# Mutating a minibinder against TonB

The starting design was a helical minibinder of 77 residues, set against the energy transducer TonB from Pseudomonadota. All structures and binding effects here came from evaluating computer-generated interfaces, not from measurement.

Target sequence: PGPRTPAPPAPATAPAPLTPPSANAGYLHNPAPEYPALAMRRGWEGTVLLRVHVLASGSPSEIQVQKSSGREALDQAAVKAVKRWSFVPAKRGDKAEDGWVSVPIDFKLN

Starting binder: SFYEEQKAKGEKYLNDQSVFELLLEVEKEEGVKLSIEEEDEFIDEVMANLGDKKGRIELSEERITEILRYYVRYTRQ

Structure prediction before any mutation:
């Protein structure tokens, strides 16, 4: 959950806020997946939902297909792209931690 | 070889995209290019006969040999 609106109580009673991992920071260069040639030829589109374990370093360590697009070629293109991505890691206060994030990857023609 | 290339990339399965890539390599090597319609039929037939319900084929020399037999059938056998 996000920070509370009232001023926080004395630090001893509240845990530091947890910020989940993110692929969205503007300084990250996370290129979109290459569209598979067969999928483009056949007009296949869809969304792959990946579940990505992000290390405190910002590197992905495990990628699972949480929800398939229905096309194995699209799913694997998404996995291959995200393997090369960098993330802002999860943070508790100022401390980077390992964490999981869900990453939707859209394949759209146009 | 195509098998060695896929294995070097860390692939454990073929999918319809990989089958299409294999077809394109074989067409180039053999000098016989199928029509667009024949390529689509080839891919669909291979996936229907060798693919699992997730659209994957085991990556093995045996399966690649089976796929190549479909190509031979399409090249006027």
């Amino acid at each position: 959950p996000g920070p509370r609106t009232p001023a926080p109580p004395a630090p001893a009673t509240a845990p530091a806020p947890l910020t989940p991992p993110s692929a969205n920071a503007g300084y990250l260069h996370n290129p979109a997946p290459e569209y598979p040639a067969l999928a483009m030829r056949r007009g296949w589109e869809g969304t792959v939902l990946l579940r990505v374990h992000v290390l405190a370093s910002g590197s992905p360590s495990e990628i699972q297909v949480q929800k398939s697009s229905g096309r194995e070629a699209l799913d694997q293109a998404a996995v291959k792209a995200v393997k090369r991505w960098s993330f802002v890691p999860a943070k508790r206060g100022d401390k980077a931690e390992d964490g999981w994030v869900s990453v939707p990857i859209d394949f759209k023609l146009n | 070889s195509f098998y060695e290339e896929q294995k070097a990339k860390g692939e454990k399965y073929l999918n319809d995209q990989s089958v299409f890539e294999l077809l394109l390599e074989v067409e180039k090597e053999e000098g016989v290019k199928l029509s667009i319609e024949e390529e689509d039929e080839f891919i669909d037939e291979v996936m229907a006969n060798l693919g699992d319900k997730k659209g994957r084929i085991e990556l093995s020399e045996e399966r690649i040999t089976e796929i190549l037999r479909y190509y031979v059938r399409y090249t006027r056998q």

The binder's second helix lay against TonB's Pro36, Ala37, Leu38 and Trp44, while acidic residues on its third helix faced TonB's Arg41 and Arg42. Binder loops reached the target's Glu72 and Lys80. Each variant below mutated the binder and was compared with the best design so far.

## V32I

Val32, in a binder loop, had no lasting contact with TonB. Isoleucine left the modelled interaction essentially unchanged and was not kept. Its extra methyl group found no target residue to touch.

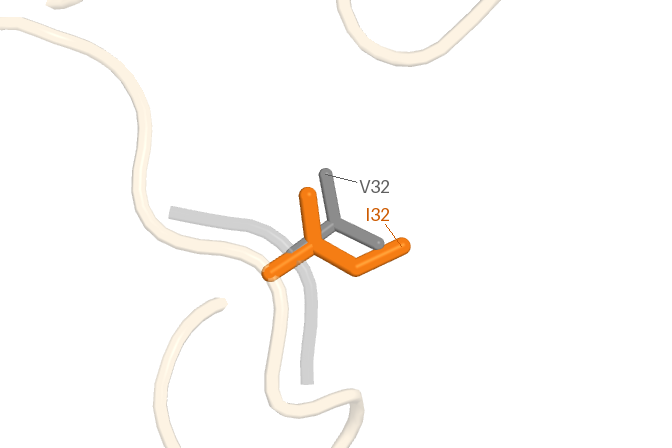
V32I, with no target residue near enough to draw; close-ups show old side chains in gray, new ones in orange and target residues in blue. Each close-up shows one of several predicted models, with close polar atoms joined by dashes; only those that persist from model to model count as bonds in the text.

## N15D/L23M

The binder's loop residue Asn15 rested against TonB's Glu72, while Leu23, in helix 2, made no regular target contact. The pair was expected to reduce affinity sharply and was dropped. No reliable binding pose emerged. Position 15 may need a neutral side chain, but the two mutations were not separated.

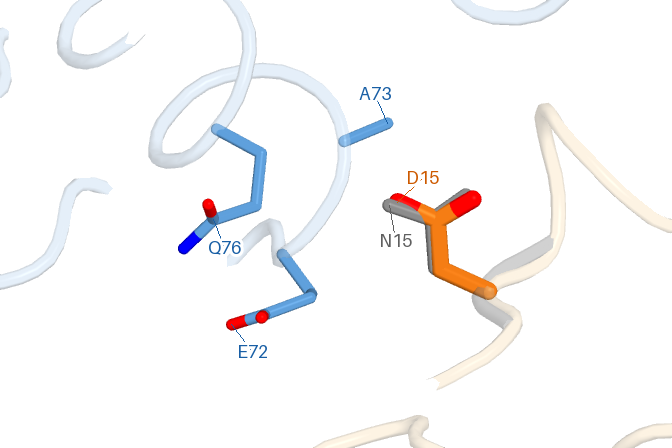
N15D overlaid on the earlier design's pose, with TonB's Glu72, Ala73 and Gln76.

## D40L

Asp40, in binder helix 3, formed salt bridges with TonB's Arg41 and Arg42, plus a backbone hydrogen bond to Arg42. With leucine, the modelled interaction became much weaker. The binder's placement was uncertain, probably because it had lost a carboxylate positioned to serve both arginines. Aspartate stayed.

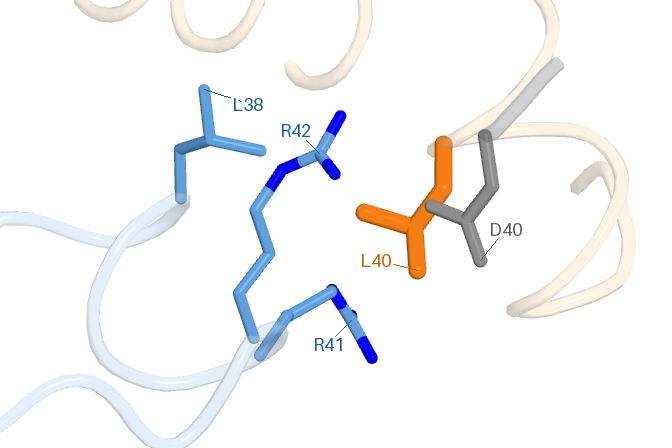
D40L beside TonB's Leu38, Arg41 and Arg42.

## Q17N

Gln17, in binder helix 2, lay against TonB's Pro36 and hydrogen-bonded to the backbone of Ala37 and Leu38. Shortening it to asparagine was expected to enhance affinity, and this became the best design so far.

Asn17 preserved those contacts and also nestled against Leu38. Elsewhere, the binder's Arg56 gained a salt bridge with TonB's Glu72. The shorter amide may have allowed a closer fit while still satisfying the target's exposed backbone.

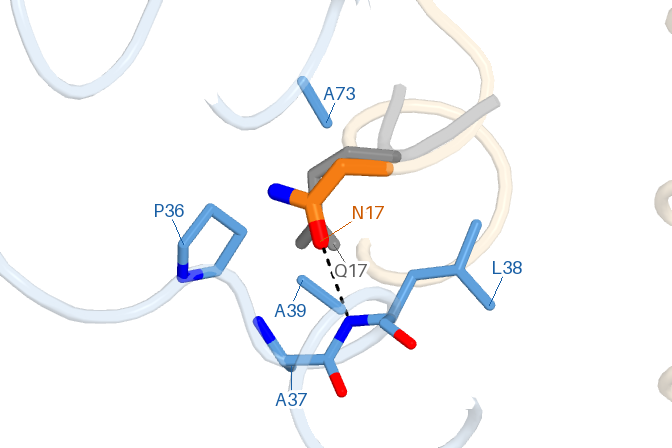
Q17N with TonB's Pro36, Ala37, Leu38, Ala39 and Ala73.

## D40E

In the Q17N design, the binder's Asp40 still bridged TonB's Arg41 and Arg42. Glutamate was predicted to reduce affinity greatly and was discarded. As with leucine, the complex had no convincing pose. Charge alone was apparently insufficient, since one extra methylene may carry the carboxylate out of register with the arginines.

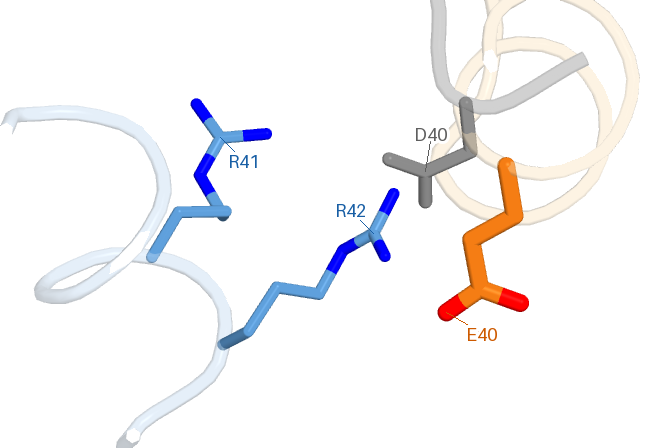
D40E facing TonB's Arg41 and Arg42.

## D16P

Asp16, in binder helix 2, leaned against TonB's Leu38 and Trp44. Proline made the modelled interaction far weaker and was not retained.

Pro16 only grazed Leu38, and the binder shifted. Its Glu39 gained a salt bridge to TonB's Arg42, but Asn15 left the target's Glu72, and Ile36 and Asp40 lost their bonds to Arg41. Aspartate's particular shape may have helped seat the whole binder.

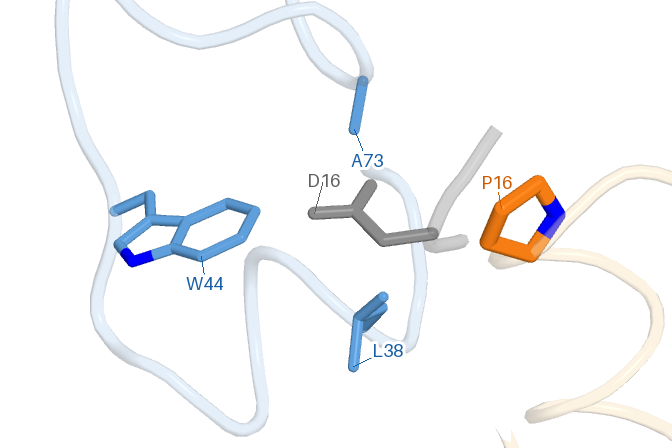
D16P near TonB's Leu38, Trp44 and Ala73.

## D16R/F20Y

This variant replaced the binder's Asp16, against TonB's Leu38 and Trp44, and Phe20, on the same helix, against Ala37, Leu38 and Arg41. The modelled interaction weakened, so neither mutation was kept.

Tyr20 retained the phenylalanine's partners, but Arg16 merely brushed TonB's Leu38 and Glu72. The binder moved, trading contacts: its Asn15, for example, left Glu72 and hydrogen-bonded to the target's Gln76. Poor fit at position 16 was a plausible cause, though neither mutation was tested alone.

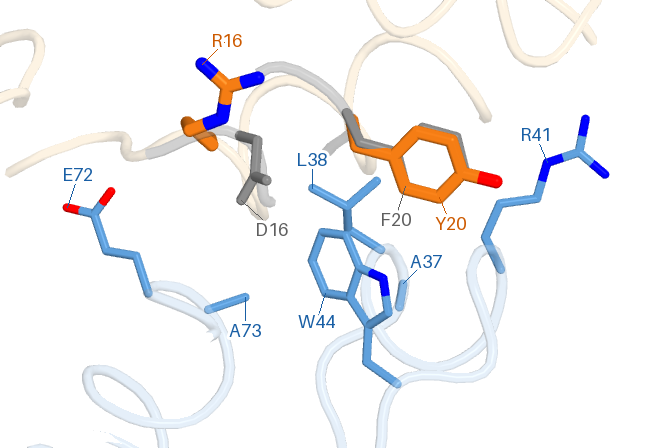
D16R/F20Y with TonB's Ala37, Leu38, Arg41, Trp44, Glu72 and Ala73.

## D44G

Asp44, in binder helix 3, formed a salt bridge with TonB's Arg42. Glycine was expected to reduce affinity severely and was set aside. No dependable pose was found. The mutation removed a charged partner for Arg42 and may also have loosened the helix, as glycine often does.

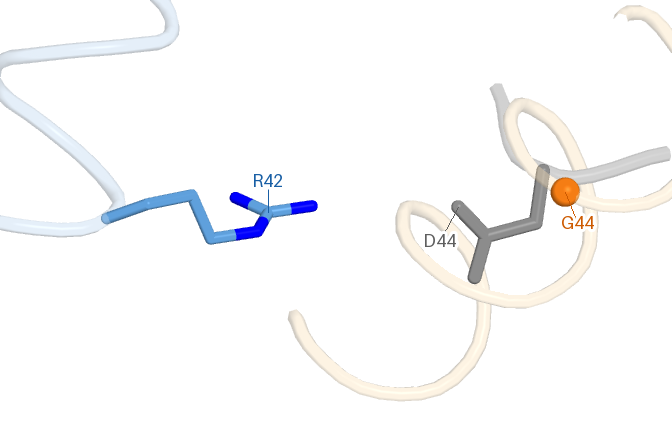
D44G opposite TonB's Arg42.

## N15R

The binder's Asn15, lying against TonB's Glu72, was changed to arginine. The modelled interaction grew much weaker, and asparagine was retained. Although arginine could in principle pair with Glu72, the complex had no well-defined arrangement. Together with N15D/L23M, this suggested a preference for a small, neutral residue.

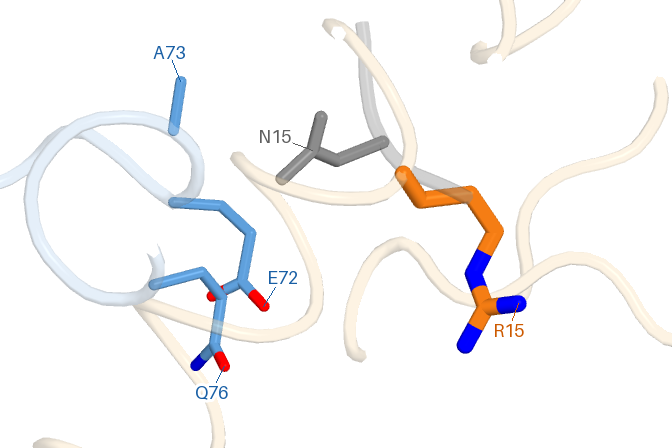
N15R overlaid on the earlier design's pose, with TonB's Glu72, Ala73 and Gln76.

## D16E

Here the binder's Asp16, against TonB's Leu38 and Trp44, was lengthened to glutamate. A large reduction in affinity was predicted, and the variant was dropped. Glu16 made only glancing contact with the target's Leu38, Arg42 and Trp44, and neighboring Asn15 came off Glu72. With the charge preserved, side-chain length was the likely problem.

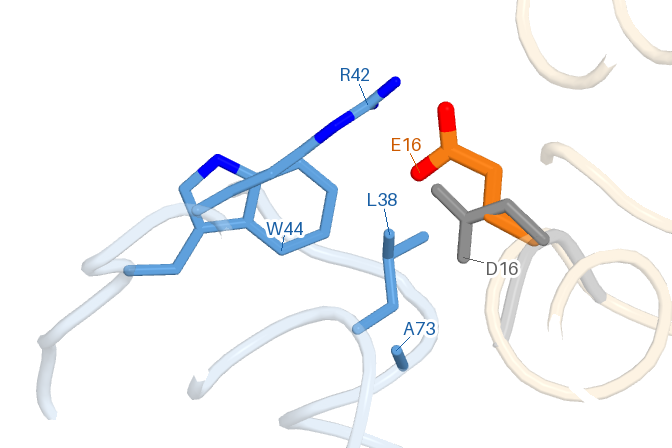
D16E among TonB's Leu38, Arg42, Trp44 and Ala73.

## D16Q

Glutamine offered a longer, neutral replacement for the binder's Asp16 at TonB's Leu38 and Trp44. It weakened the modelled interaction greatly and was not carried forward.

Gln16 scarcely reached Leu38. The binder's Asn15 traded the target's Glu72 for a hydrogen bond to Gln76, while Ile36 and Asp40 lost their bonds to TonB's Arg41. A local misfit again seemed to spread across the interface.

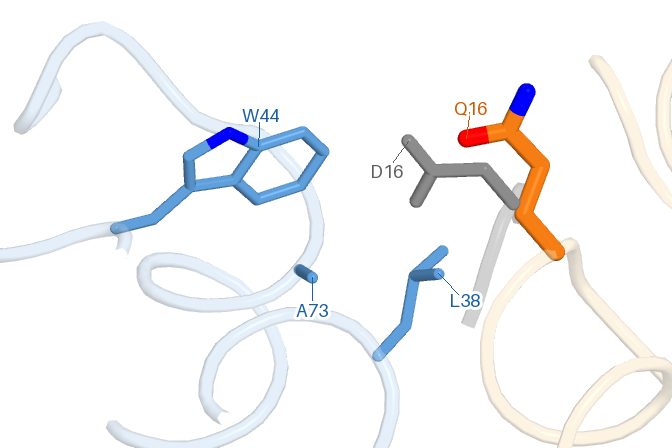
D16Q near TonB's Leu38, Trp44 and Ala73.

## I36N

Ile36, in binder helix 3, shared a backbone hydrogen bond with TonB's Arg41. Asparagine was expected to leave affinity about the same and was not adopted. The bond survived, as one might expect when it does not depend on the binder's side chain.

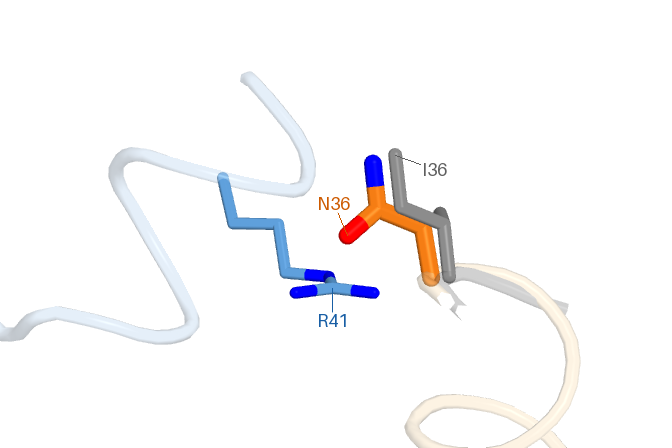
I36N beside TonB's Arg41.

## K54R

Lys54, in a binder loop, only skimmed TonB's Glu72. The modelled interaction hardly changed with arginine, and the best design so far stood. Arg54 remained marginal, which probably explained the result, although the binder's Asn15 picked up contact with the target's Ala73.

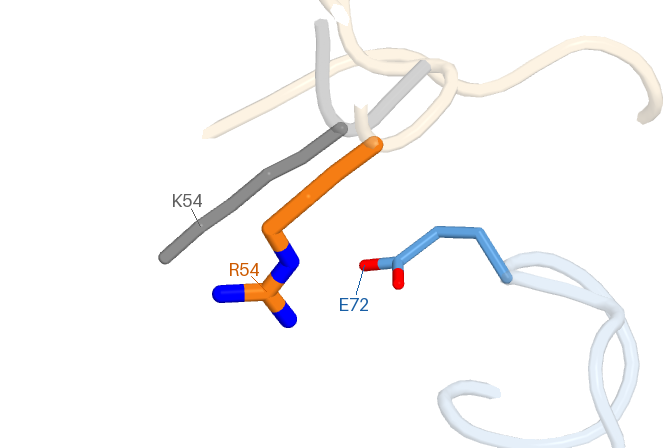
K54R near TonB's Glu72.

## N17Y/I43H

The binder's Asn17 lay against TonB's Pro36 and Leu38 and bonded to the backbone of Ala37 and Leu38. Ile43, in binder helix 3, also pressed on Leu38. Replacing both was expected to reduce affinity drastically, and both original residues stayed.

The variant had no trustworthy pose. Tyrosine may have been too bulky for the amide's site, and histidine too polar beside leucine, but their effects could not be told apart.

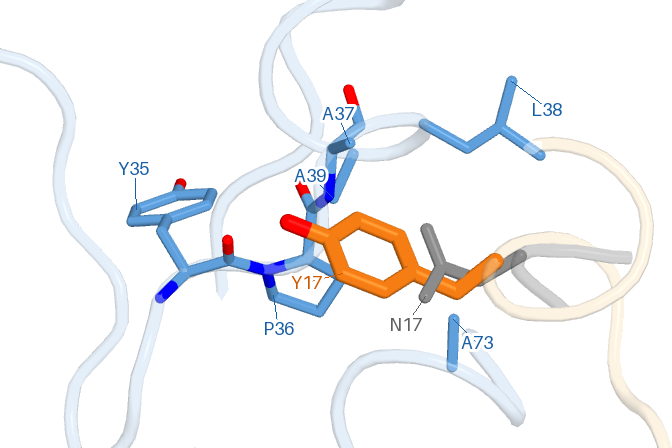
N17Y overlaid on the earlier design's pose, with TonB's Tyr35, Pro36, Ala37, Leu38, Ala39 and Ala73.

## D16T/E39K

The binder's Asp16 contacted TonB's Leu38 and Trp44, while Glu39, in helix 3, formed a salt bridge with Arg41. The double mutation left the modelled interaction far weaker and was discarded. The binder could not be placed with confidence. Threonine's branched shape may have fitted poorly, and lysine would have put positive charge opposite an arginine. Either could have been responsible.

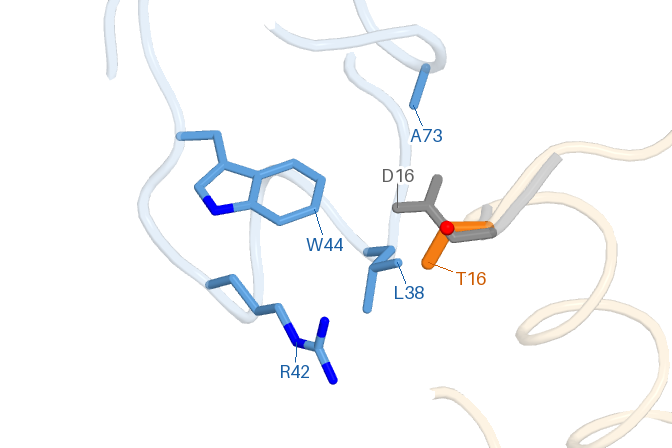
D16T overlaid on the earlier design's pose, with TonB's Leu38, Arg42, Trp44 and Ala73.

## E39A

This mutation trimmed the binder's Glu39, a salt-bridge partner of TonB's Arg41, to alanine. It was expected to reduce affinity, so glutamate stayed. Ala39 hardly reached Arg41. The lost bridge probably mattered, though the predicted cost was smaller than for mutations at the binder's Asp40 or Asp44.

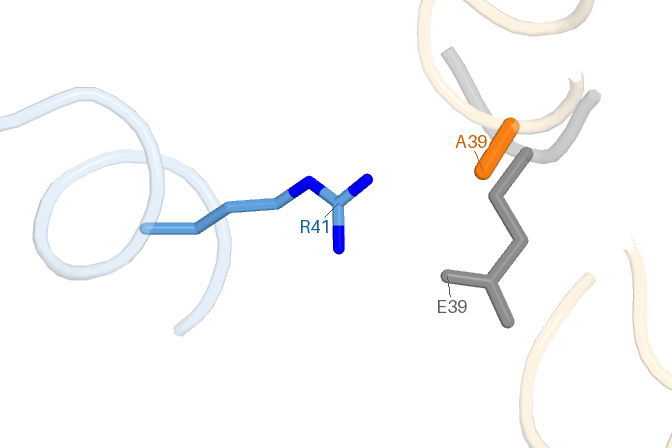
E39A facing TonB's Arg41.

## I36K/K54R

The binder's Ile36 had its backbone bond to TonB's Arg41, and Lys54 lightly touched Glu72. Together, the mutations made the modelled interaction stronger, and both joined Q17N in the best design so far.

Lys36 kept the backbone bond, and Arg54 stayed peripheral. The binder's Asn15 gained contact with TonB's Ala73, while Arg56 lost its salt bridge to Glu72. K54R alone had made little difference, pointing to I36K or the combination, but the contacts did not explain the gain.

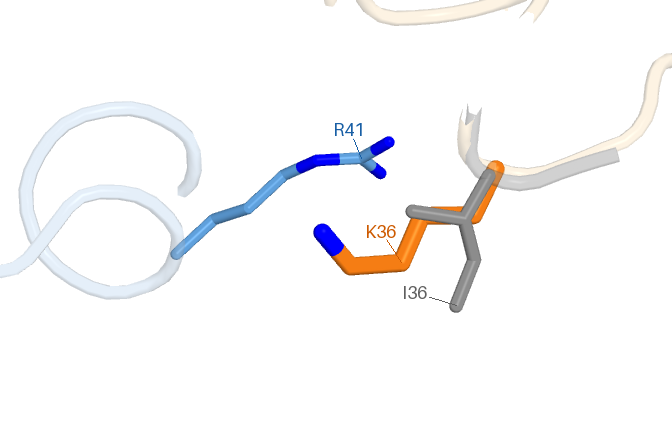
I36K beside TonB's Arg41.

## K9E

Lys9, in binder helix 1, sat close to the similarly charged Lys80 of TonB. Reversing its charge was expected to enhance affinity, and K9E was carried forward.

Glu9 lay against Lys80 and formed a salt bridge with it, while the binder's Arg56 recovered its bridge to TonB's Glu72. Turning a repulsion into an attraction was the likely source of the gain.

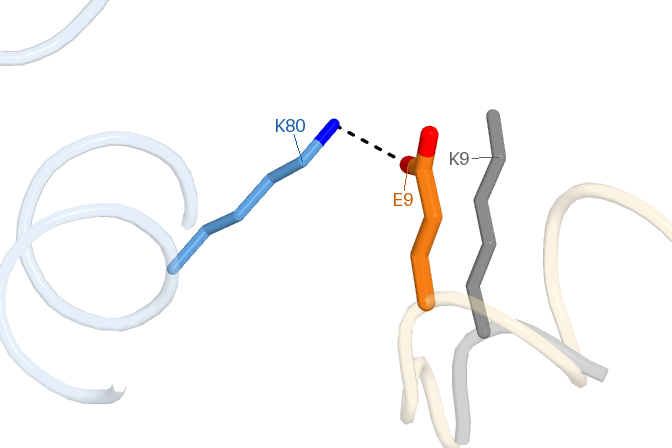
K9E opposite TonB's Lys80.

## S18T

Ser18, in binder helix 2, had no persistent contact with TonB. With threonine, the modelled interaction held roughly steady, and serine was kept. Thr18 likewise did not engage the target.

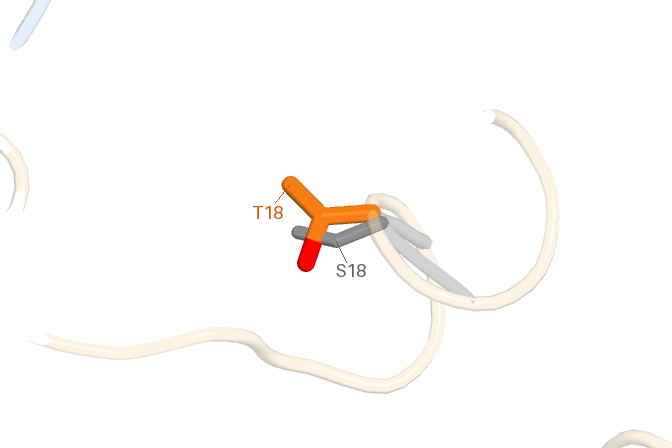
S18T, with no target residue near enough to draw.

## The resulting design

The overall best design carried K9E/Q17N/I36K/K54R. Its interface was predicted with confidence, and its modelled interaction was far stronger than the starting design's.

Final binder: SFYEEQKAEGEKYLNDNSVFELLLEVEKEEGVKLSKEEEDEFIDEVMANLGDKRGRIELSEERITEILRYYVRYTRQ

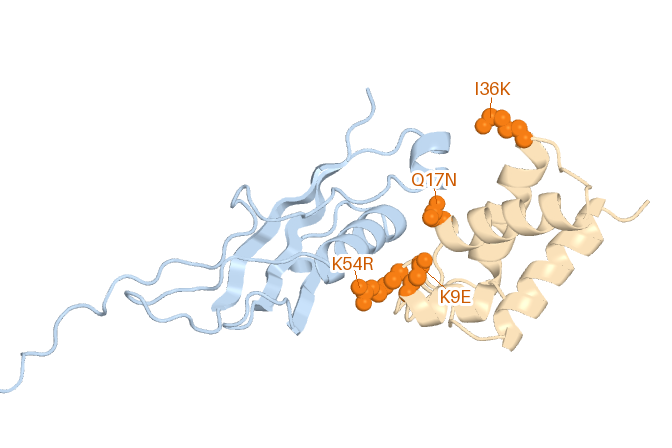
The final complex, with TonB in pale blue, the binder in pale orange and side chains that differ from the start as orange spheres.

## What TonB wants from a binder

The predictions favored acidic residues opposite TonB's basic ones: binder Glu39 for Arg41, Asp40 for Arg41 and Arg42, Asp44 for Arg42, and Glu9 for Lys80. Reach mattered too, since glutamate could not replace Asp40.

Around TonB's Leu38, they favored compact polar residues beside hydrophobic ones. The binder's Asp16 fitted against Leu38 and Trp44, and Asn17 bonded to the target backbone. Binder Phe20 and Ile43 supplied nonpolar contact, though neither was tested alone. Near TonB's Glu72, Ala73 and Gln76, the preferred design kept a neutral Asn15, with its Arg56 pairing with Glu72. Binder position 36 bonded through its backbone and accepted varied side chains.

The predictions argued against removing the acids of binder helix 3, lengthening or reshaping Asp16 or Asp40, placing a large or charged residue at position 15, and leaving a lysine facing TonB's Lys80. Conservative changes away from the interface offered no predicted benefit.